Fitting a minibinder to a CoA-binding protein

How can a small protein cover an oily surface that has charged groups close by? Nonpolar side chains gain by escaping water, while polar ones give up water when buried and need partners in return. That is the problem at this site on a CoA-binding protein from Pseudomonas aeruginosa, where leucines, isoleucines and aromatic rings lie among arginines and a glutamate.

The target sequence: MSANHSQQLIDAPRFASLTPLIEPRSVAVIGASSDPTRIGGRPIAYMLRHGYAGQILPVNPNRAEIQGLPAFASVAELPQAPDVAIVAVPAPQVLETVRALGRQGARSAIVFSSGFSEVGEAGAAMQDAVVAAAREYGMRLLGPSAL

The starting binder, of 68 residues: MKEFLEESKEAFKGLSEEQRKRAYTGMYLIKLAVLQYEGVKDVIISKNEDGRYVLTVIFEDKTEEYIL

Every structure and outcome here is a computer model's estimate, and none is a laboratory measurement. Each variant is made from the parent, the best design so far, and is compared with it. All substitutions are in the binder, which initially meets the target mainly through its second helix; target residues are always identified as such.

Problem: How does the variant with Ala23 to Ile, Tyr28 to Ile and Ala33 to Phe stack up against the parent on predicted binding?

Solution: Behind it. In the parent, Ala23 grazes target Ile22 and Glu23, Tyr28 rests on target Tyr46, and Ala33 meets target Phe112. The variant has no reliable pose. The larger side chains may crowd the interface, but no single substitution can be blamed.

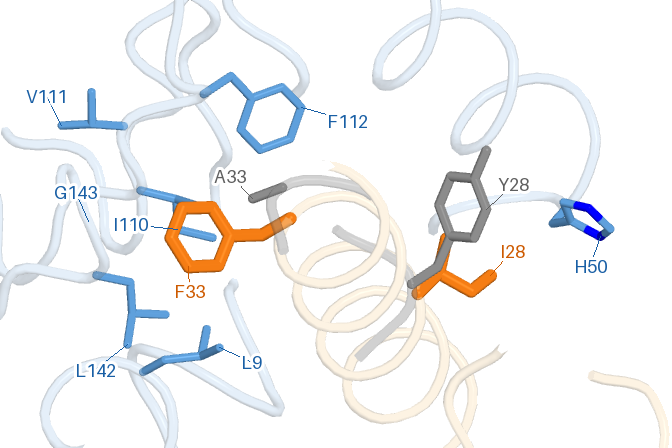
Ala33 to Phe and Tyr28 to Ile near target His50, Ile110 and Phe112, with old side chains gray, new ones orange and target residues blue. Throughout, dashed lines are the polar contacts of just the one model drawn; some don't hold up in repeat predictions, and the text doesn't count them.

Problem: Explain whether Leu5 to Met, Leu29 to Phe and Glu64 to Lys together gain or lose predicted affinity.

Solution: Neither; predicted affinity is about conserved. Phe29, in the second helix, keeps leucine's contacts with target Val27, Pro43 and Ile86 and adds target Met47. However, binder Leu32 loses target Arg42 and Pro43, which may offset the gain. Positions 5 and 64 go from faint contact to nothing steady.

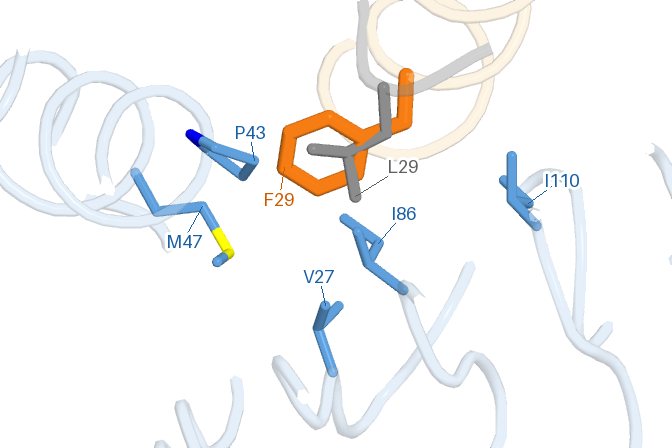
Leu29 to Phe among target Val27, Pro43, Met47 and Ile86.

Problem: Should Arg52 to Leu be considered a downgrade in modelled binding?

Solution: No, essentially a lateral move. Neither side chain at this second-strand position holds the target steadily, so removing the charge probably matters little. A few contacts come and go elsewhere.

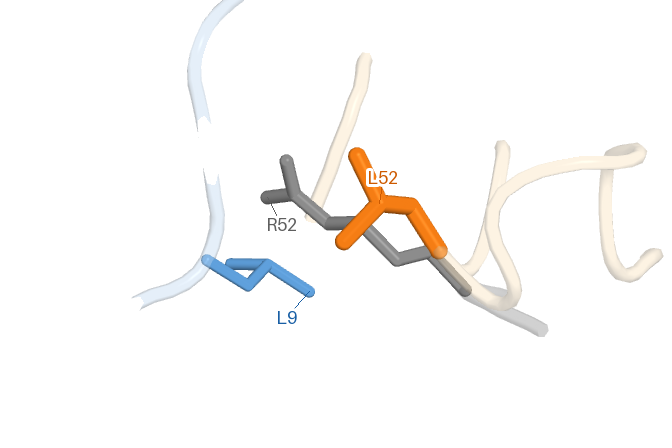
Arg52 to Leu with target Leu9, the old binder laid onto the new pose.

Problem: Where does Tyr28 to Asn stand against the parent on predicted binding?

Solution: Roughly level. Asn28 still lies against target Tyr46 and adds a hydrogen bond to it, although binder Met1 and Leu68 lose contacts. A polar amide can apparently stand in for the ring here.

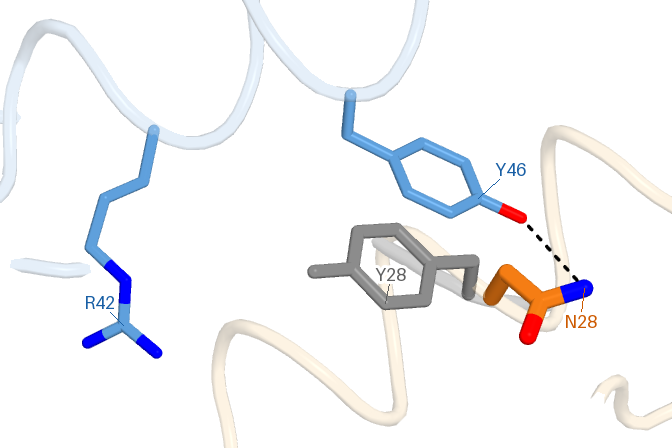
Tyr28 to Asn beside target Arg42 and Tyr46.

Problem: Do Gly26 to Ala and Tyr37 to Glu together raise or lower the expected affinity?

Solution: They lower it. Gly26, in the second helix, just brushes target Leu21, Ile22 and Pro24. Tyr37, in the following loop, lies against target Leu9, Pro144 and Ser145 and hydrogen-bonds to the backbone of target Gly143. The variant cannot be placed with confidence. The added methyl group, the exchange of a ring for a charge, or both could be responsible.

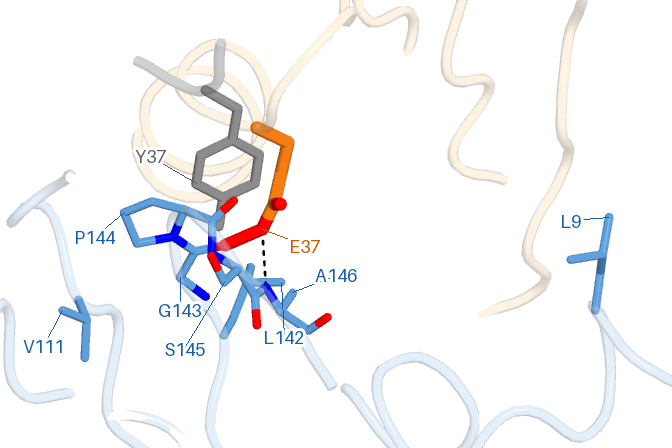
Tyr37 to Glu near target Leu9, Gly143, Pro144 and Ser145.

Problem: Is the variant with Gln19 to Glu and Ala33 to Gly a predicted downgrade?

Solution: No, an upgrade, and it becomes the parent. Position 19, early in the second helix, loses its faint contact with target Glu23. Where Ala33 pressed on target Phe112, Gly33 only skims target Ile110, Val111 and Phe112. These thinner contacts do not explain the gain, and neither substitution can claim it alone.

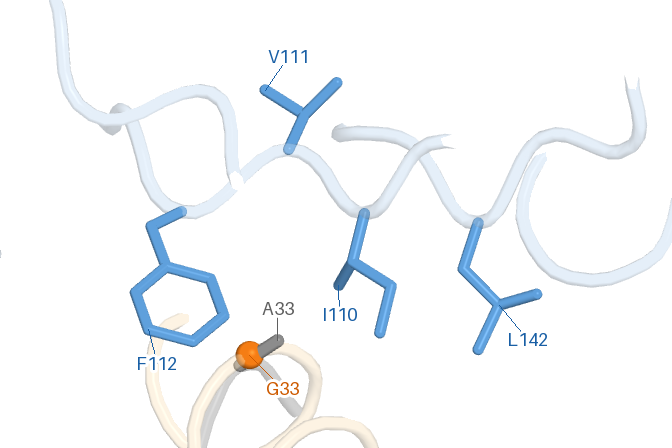
Ala33 to Gly facing target Ile110, Val111, Phe112 and Leu142.

Problem: How does the variant with Leu29 to Ser and Tyr66 to Asn compare on computed binding?

Solution: It falls behind the parent. Leu29 reaches target Val27, Pro43 and Ile86, whereas small, polar Ser29 retains only the isoleucine. On the third strand, Asn66 gives up tyrosine's contacts with target Leu9 and Ile10 and its hydrogen bond to the backbone of target Ser6. Lost nonpolar packing at either position is a plausible cause.

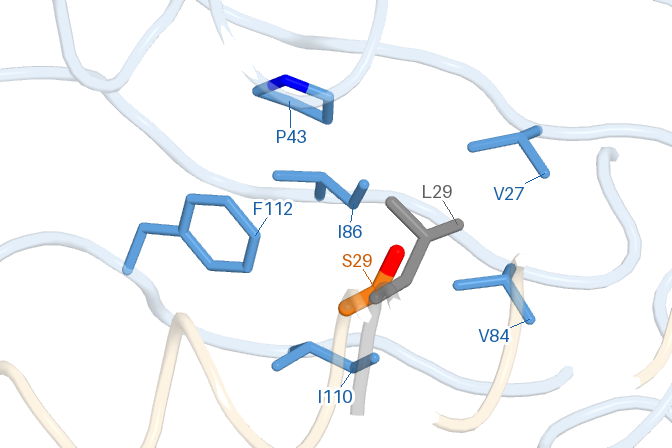
Leu29 to Ser among target Val27, Pro43, Ile86 and Phe112.

Problem: Explain whether Glu38 to Asp gains or loses modelled affinity.

Solution: Neither; it stays about the same. Glu38, in a loop, hardly reaches target Ser117, and the shorter Asp38 sits near the like charge of target Glu118. Water may screen the repulsion at this edge of the interface.

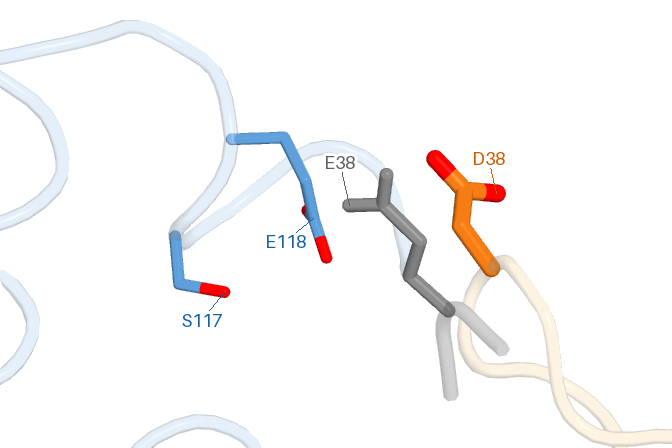
Glu38 to Asp near target Ser117 and Glu118.

Problem: Would Tyr24 to Lys count as a downgrade in predicted binding?

Solution: No, an upgrade, and Lys24 is carried forward. In the second helix, Tyr24 grazes target Tyr46, while Lys24 grazes both that residue and target His50. The substitution acts alone, but such light contacts leave the reason unclear. A flexible, water-loving side chain may suit this rim position.

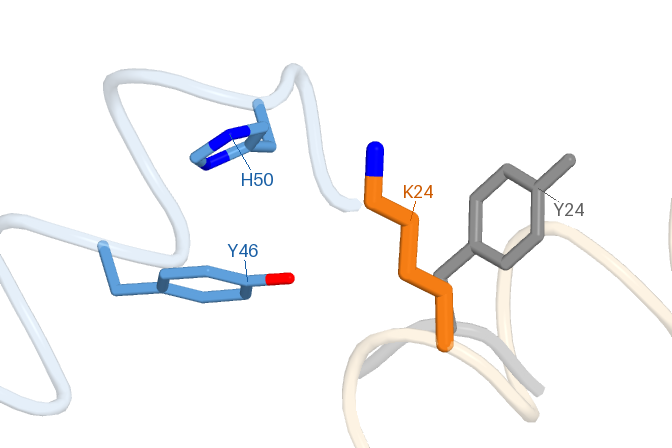
Tyr24 to Lys beside target Tyr46 and His50.

Problem: How does the variant with Ile30 to Leu and Leu32 to Pro stack up on expected binding?

Solution: Far behind the parent. Ile30 normally sits against target Leu21 and Leu142, and Leu32 against target Ile39, Arg42, Pro43 and Phe112. The variant yields no trustworthy pose. Proline lacks the backbone NH that a helix needs, making it the likelier culprit, though Leu30 is not tested separately.

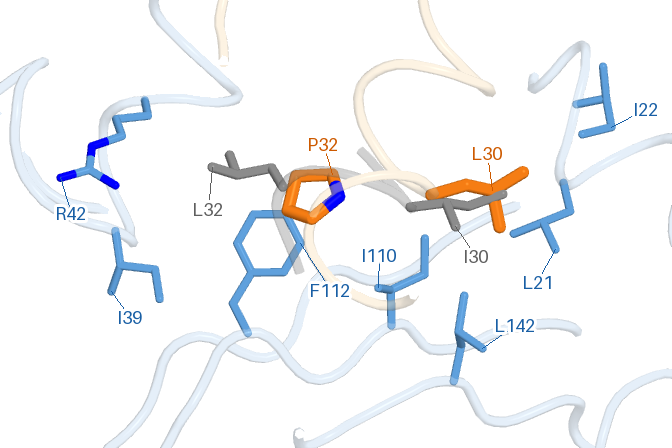
Ile30 to Leu and Leu32 to Pro near target Leu21, Ile39, Phe112 and Leu142.

Problem: Does Ile30 to Arg strengthen or weaken predicted binding?

Solution: It weakens it greatly. Isoleucine's packing against target Leu21 and Leu142 dwindles to a glancing touch, the binder shifts, and its Leu32 and Gln36 lose target Ile39. Two leucines offer a charge nothing to replace water, which probably explains why arginine fits so poorly.

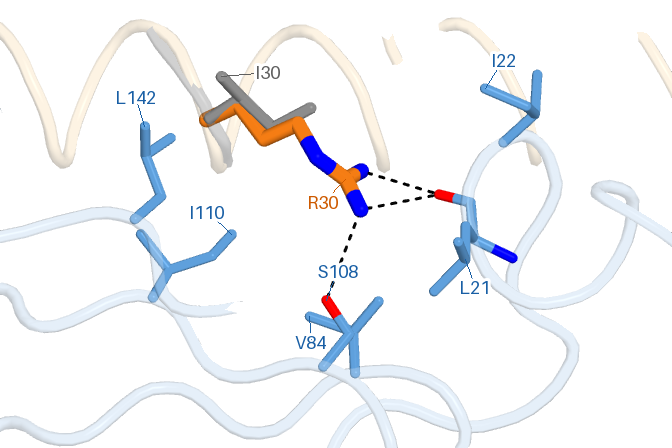
Ile30 to Arg near target Leu21, Ile22, Ile110 and Leu142.

Problem: Should Glu19 to Asn, Leu29 to Phe and Leu32 to Tyr together be considered a modelled downgrade?

Solution: Yes, a large one. Glu19 lies near the like charge of target Glu23, and the two leucines flank target Pro43. No dependable pose emerges for the variant. Phe29 is tolerated in an earlier background, so the trouble may be Tyr32 or two rings crowding one helix face, although Asn19 cannot be excluded.

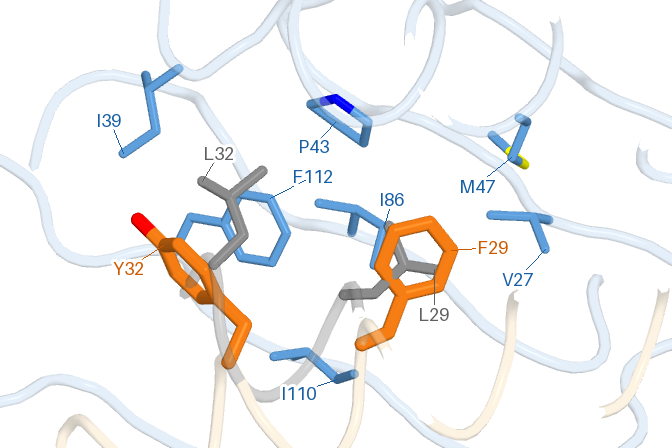
Leu29 to Phe and Leu32 to Tyr near target Val27, Ile39, Pro43 and Phe112.

Problem: Where does the variant with Leu32 to Val, Tyr37 to Phe and Leu68 to Asp stand on predicted binding?

Solution: Roughly level with the parent. Of leucine's partners, Val32 keeps only target Phe112. Phe37 stays on target Pro144, trading target Ser113 and Leu147 for Gly143. At the binder's C-terminus, Asp68 still meets target Leu18 and adds hydrogen bonds to its backbone and to target Ser17. Gains and losses may cancel.

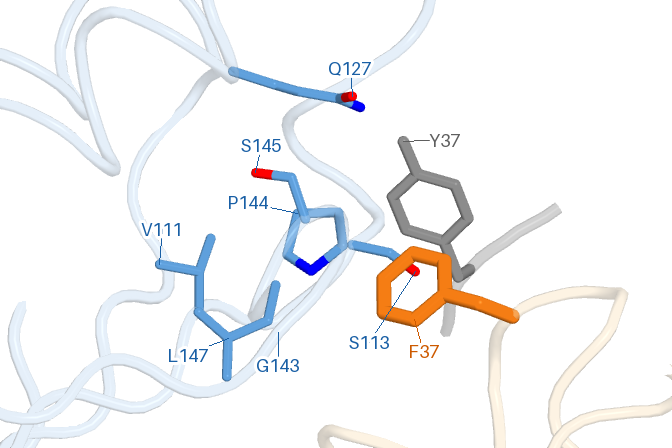
Tyr37 to Phe near target Ser113, Gly143, Pro144 and Leu147.

Problem: Explain whether Leu32 to Asn gains or loses computed affinity.

Solution: It loses affinity in the prediction. Asn32 abandons target Ile39, Arg42 and Pro43 and scarcely reaches target Phe112. A new hydrogen bond from binder Tyr37 to the backbone of target Leu142 does not compensate. Since the Val32 variant holds level, nonpolar contact with that phenylalanine may matter more than length.

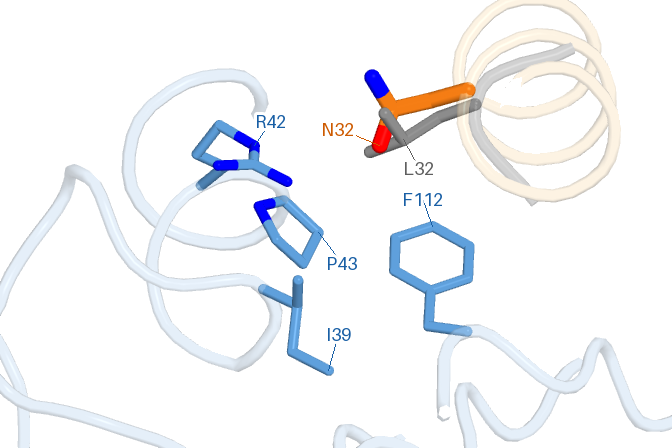
Leu32 to Asn facing target Ile39, Arg42, Pro43 and Phe112.

Problem: Is the variant with Ala23 to Arg, Thr25 to Ile and Gly26 to Met an expected downgrade?

Solution: Yes, a large one. Arg23 turns alanine's faint contact with target Glu23 into a salt bridge. Ile25 keeps target Tyr52 but exchanges target Met47 for Tyr46 and His50, and Met26 presses on target Ile22, Pro24 and Val84. Yet the binder shifts, its Arg22 loses target Glu23 and Arg25, and its Leu29 loses target Val27. The combined bulk may unseat the helix.

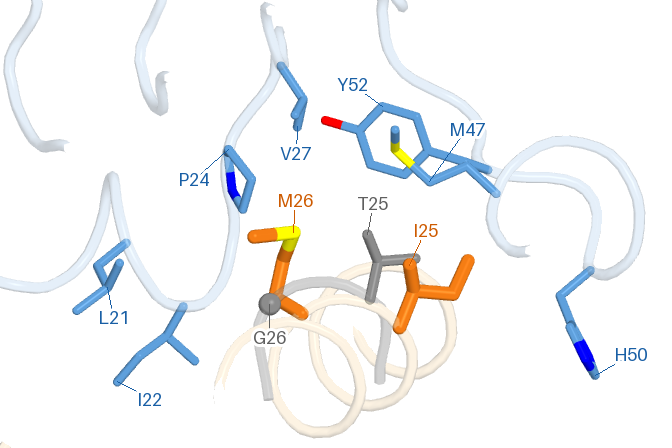
Thr25 to Ile and Gly26 to Met near target Ile22, Pro24, Met47 and Tyr52.

Problem: How does the variant with Ser8 to Leu, Ala23 to Ser and Gly33 to Val stack up on predicted binding?

Solution: Ahead of the parent, and all three substitutions are kept. In the first helix, Leu8 meets target Leu18 and Ile22, where serine has no steady partner. Val33 settles against target Ile110 and Leu142, improving on glycine's sparse contact, while Ser23 touches as lightly as alanine. The pose shifts, bringing binder Phe4 and Glu7 onto target Leu18 and taking binder Arg22 off target Glu23. Broader nonpolar coverage probably helps, but the credit cannot be divided.

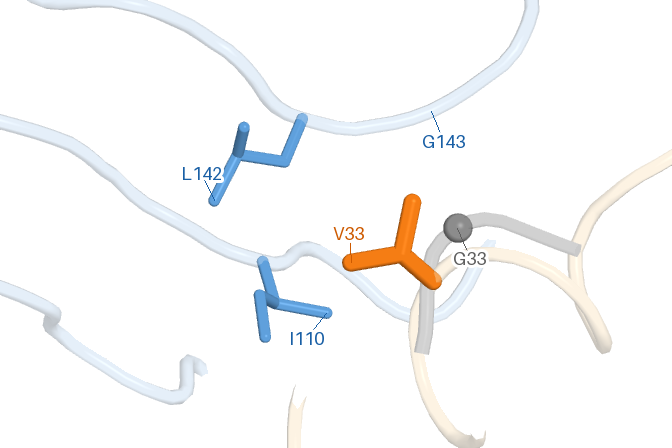
Gly33 to Val near target Ile110, Leu142 and Gly143, the old binder laid onto the new pose.

Problem: Does Gly26 to Met, by itself, gain or lose predicted affinity?

Solution: It loses a great deal. Glycine only brushes target Leu21, Ile22 and Pro24, whereas methionine presses on all three and on target Val84 and Ile110. The binder moves, and its Phe4 and Glu7 leave target Leu18. Every variant with a side chain at position 26 fares worse, suggesting that the helix needs glycine to approach closely.

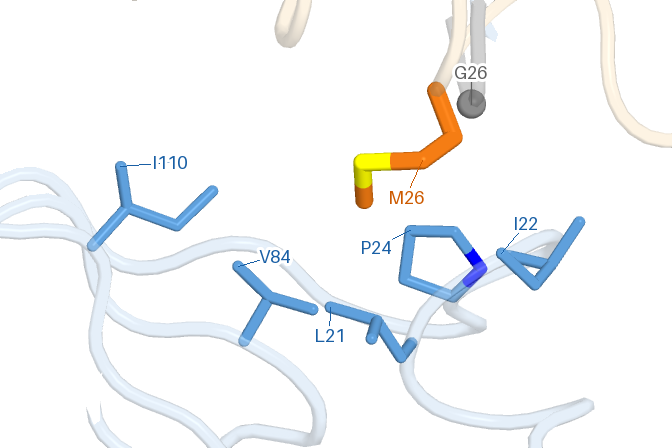
Gly26 to Met among target Leu21, Ile22, Pro24, Val84 and Ile110.

The best design overall carries Ser8 to Leu, Gln19 to Glu, Ala23 to Ser, Tyr24 to Lys and Ala33 to Val. It is predicted to bind far better than the starting binder, with a confidently modelled interface.

Its sequence: MKEFLEELKEAFKGLSEEERKRSKTGMYLIKLVVLQYEGVKDVIISKNEDGRYVLTVIFEDKTEEYIL

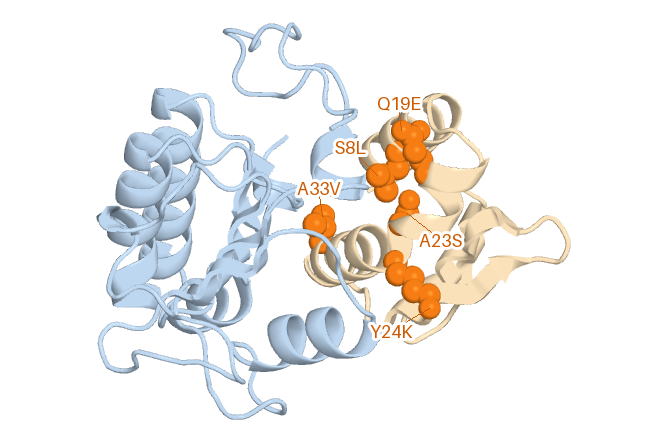
The whole final complex, with the target pale blue, the binder pale orange and side chains that differ from the start as orange spheres.

The predictions favor a binder that lays medium-sized nonpolar side chains on this target's oily surface. Leu29, Ile30 and Val33 of the second helix cover target Leu21, Val84, Ile86, Ile110 and Leu142, with Gly26 apparently leaving room for a close fit. From the first helix, Phe4, Leu8, Ala11 and Phe12 cover target Leu18, Leu21 and Ile22. Thr25 meets target Met47 and Tyr52, and an aromatic ring at position 37 rests on target Gly143 and Pro144.

Polar groups appear to suit the margins: binder Lys24 lies by target His50, Glu7 pairs with target Arg140, and Gln36 hydrogen-bonds to target Ser113. Position 28 accepts tyrosine or asparagine against target Tyr46. The predictions argue most clearly against bulk at position 26 and arginine at 30. They also disfavor asparagine and probably proline at 32, although Leu32 is not among the final design's main contacts. Extra contacts are not expected to help when the side chain making them pushes the rest of the binder out of place.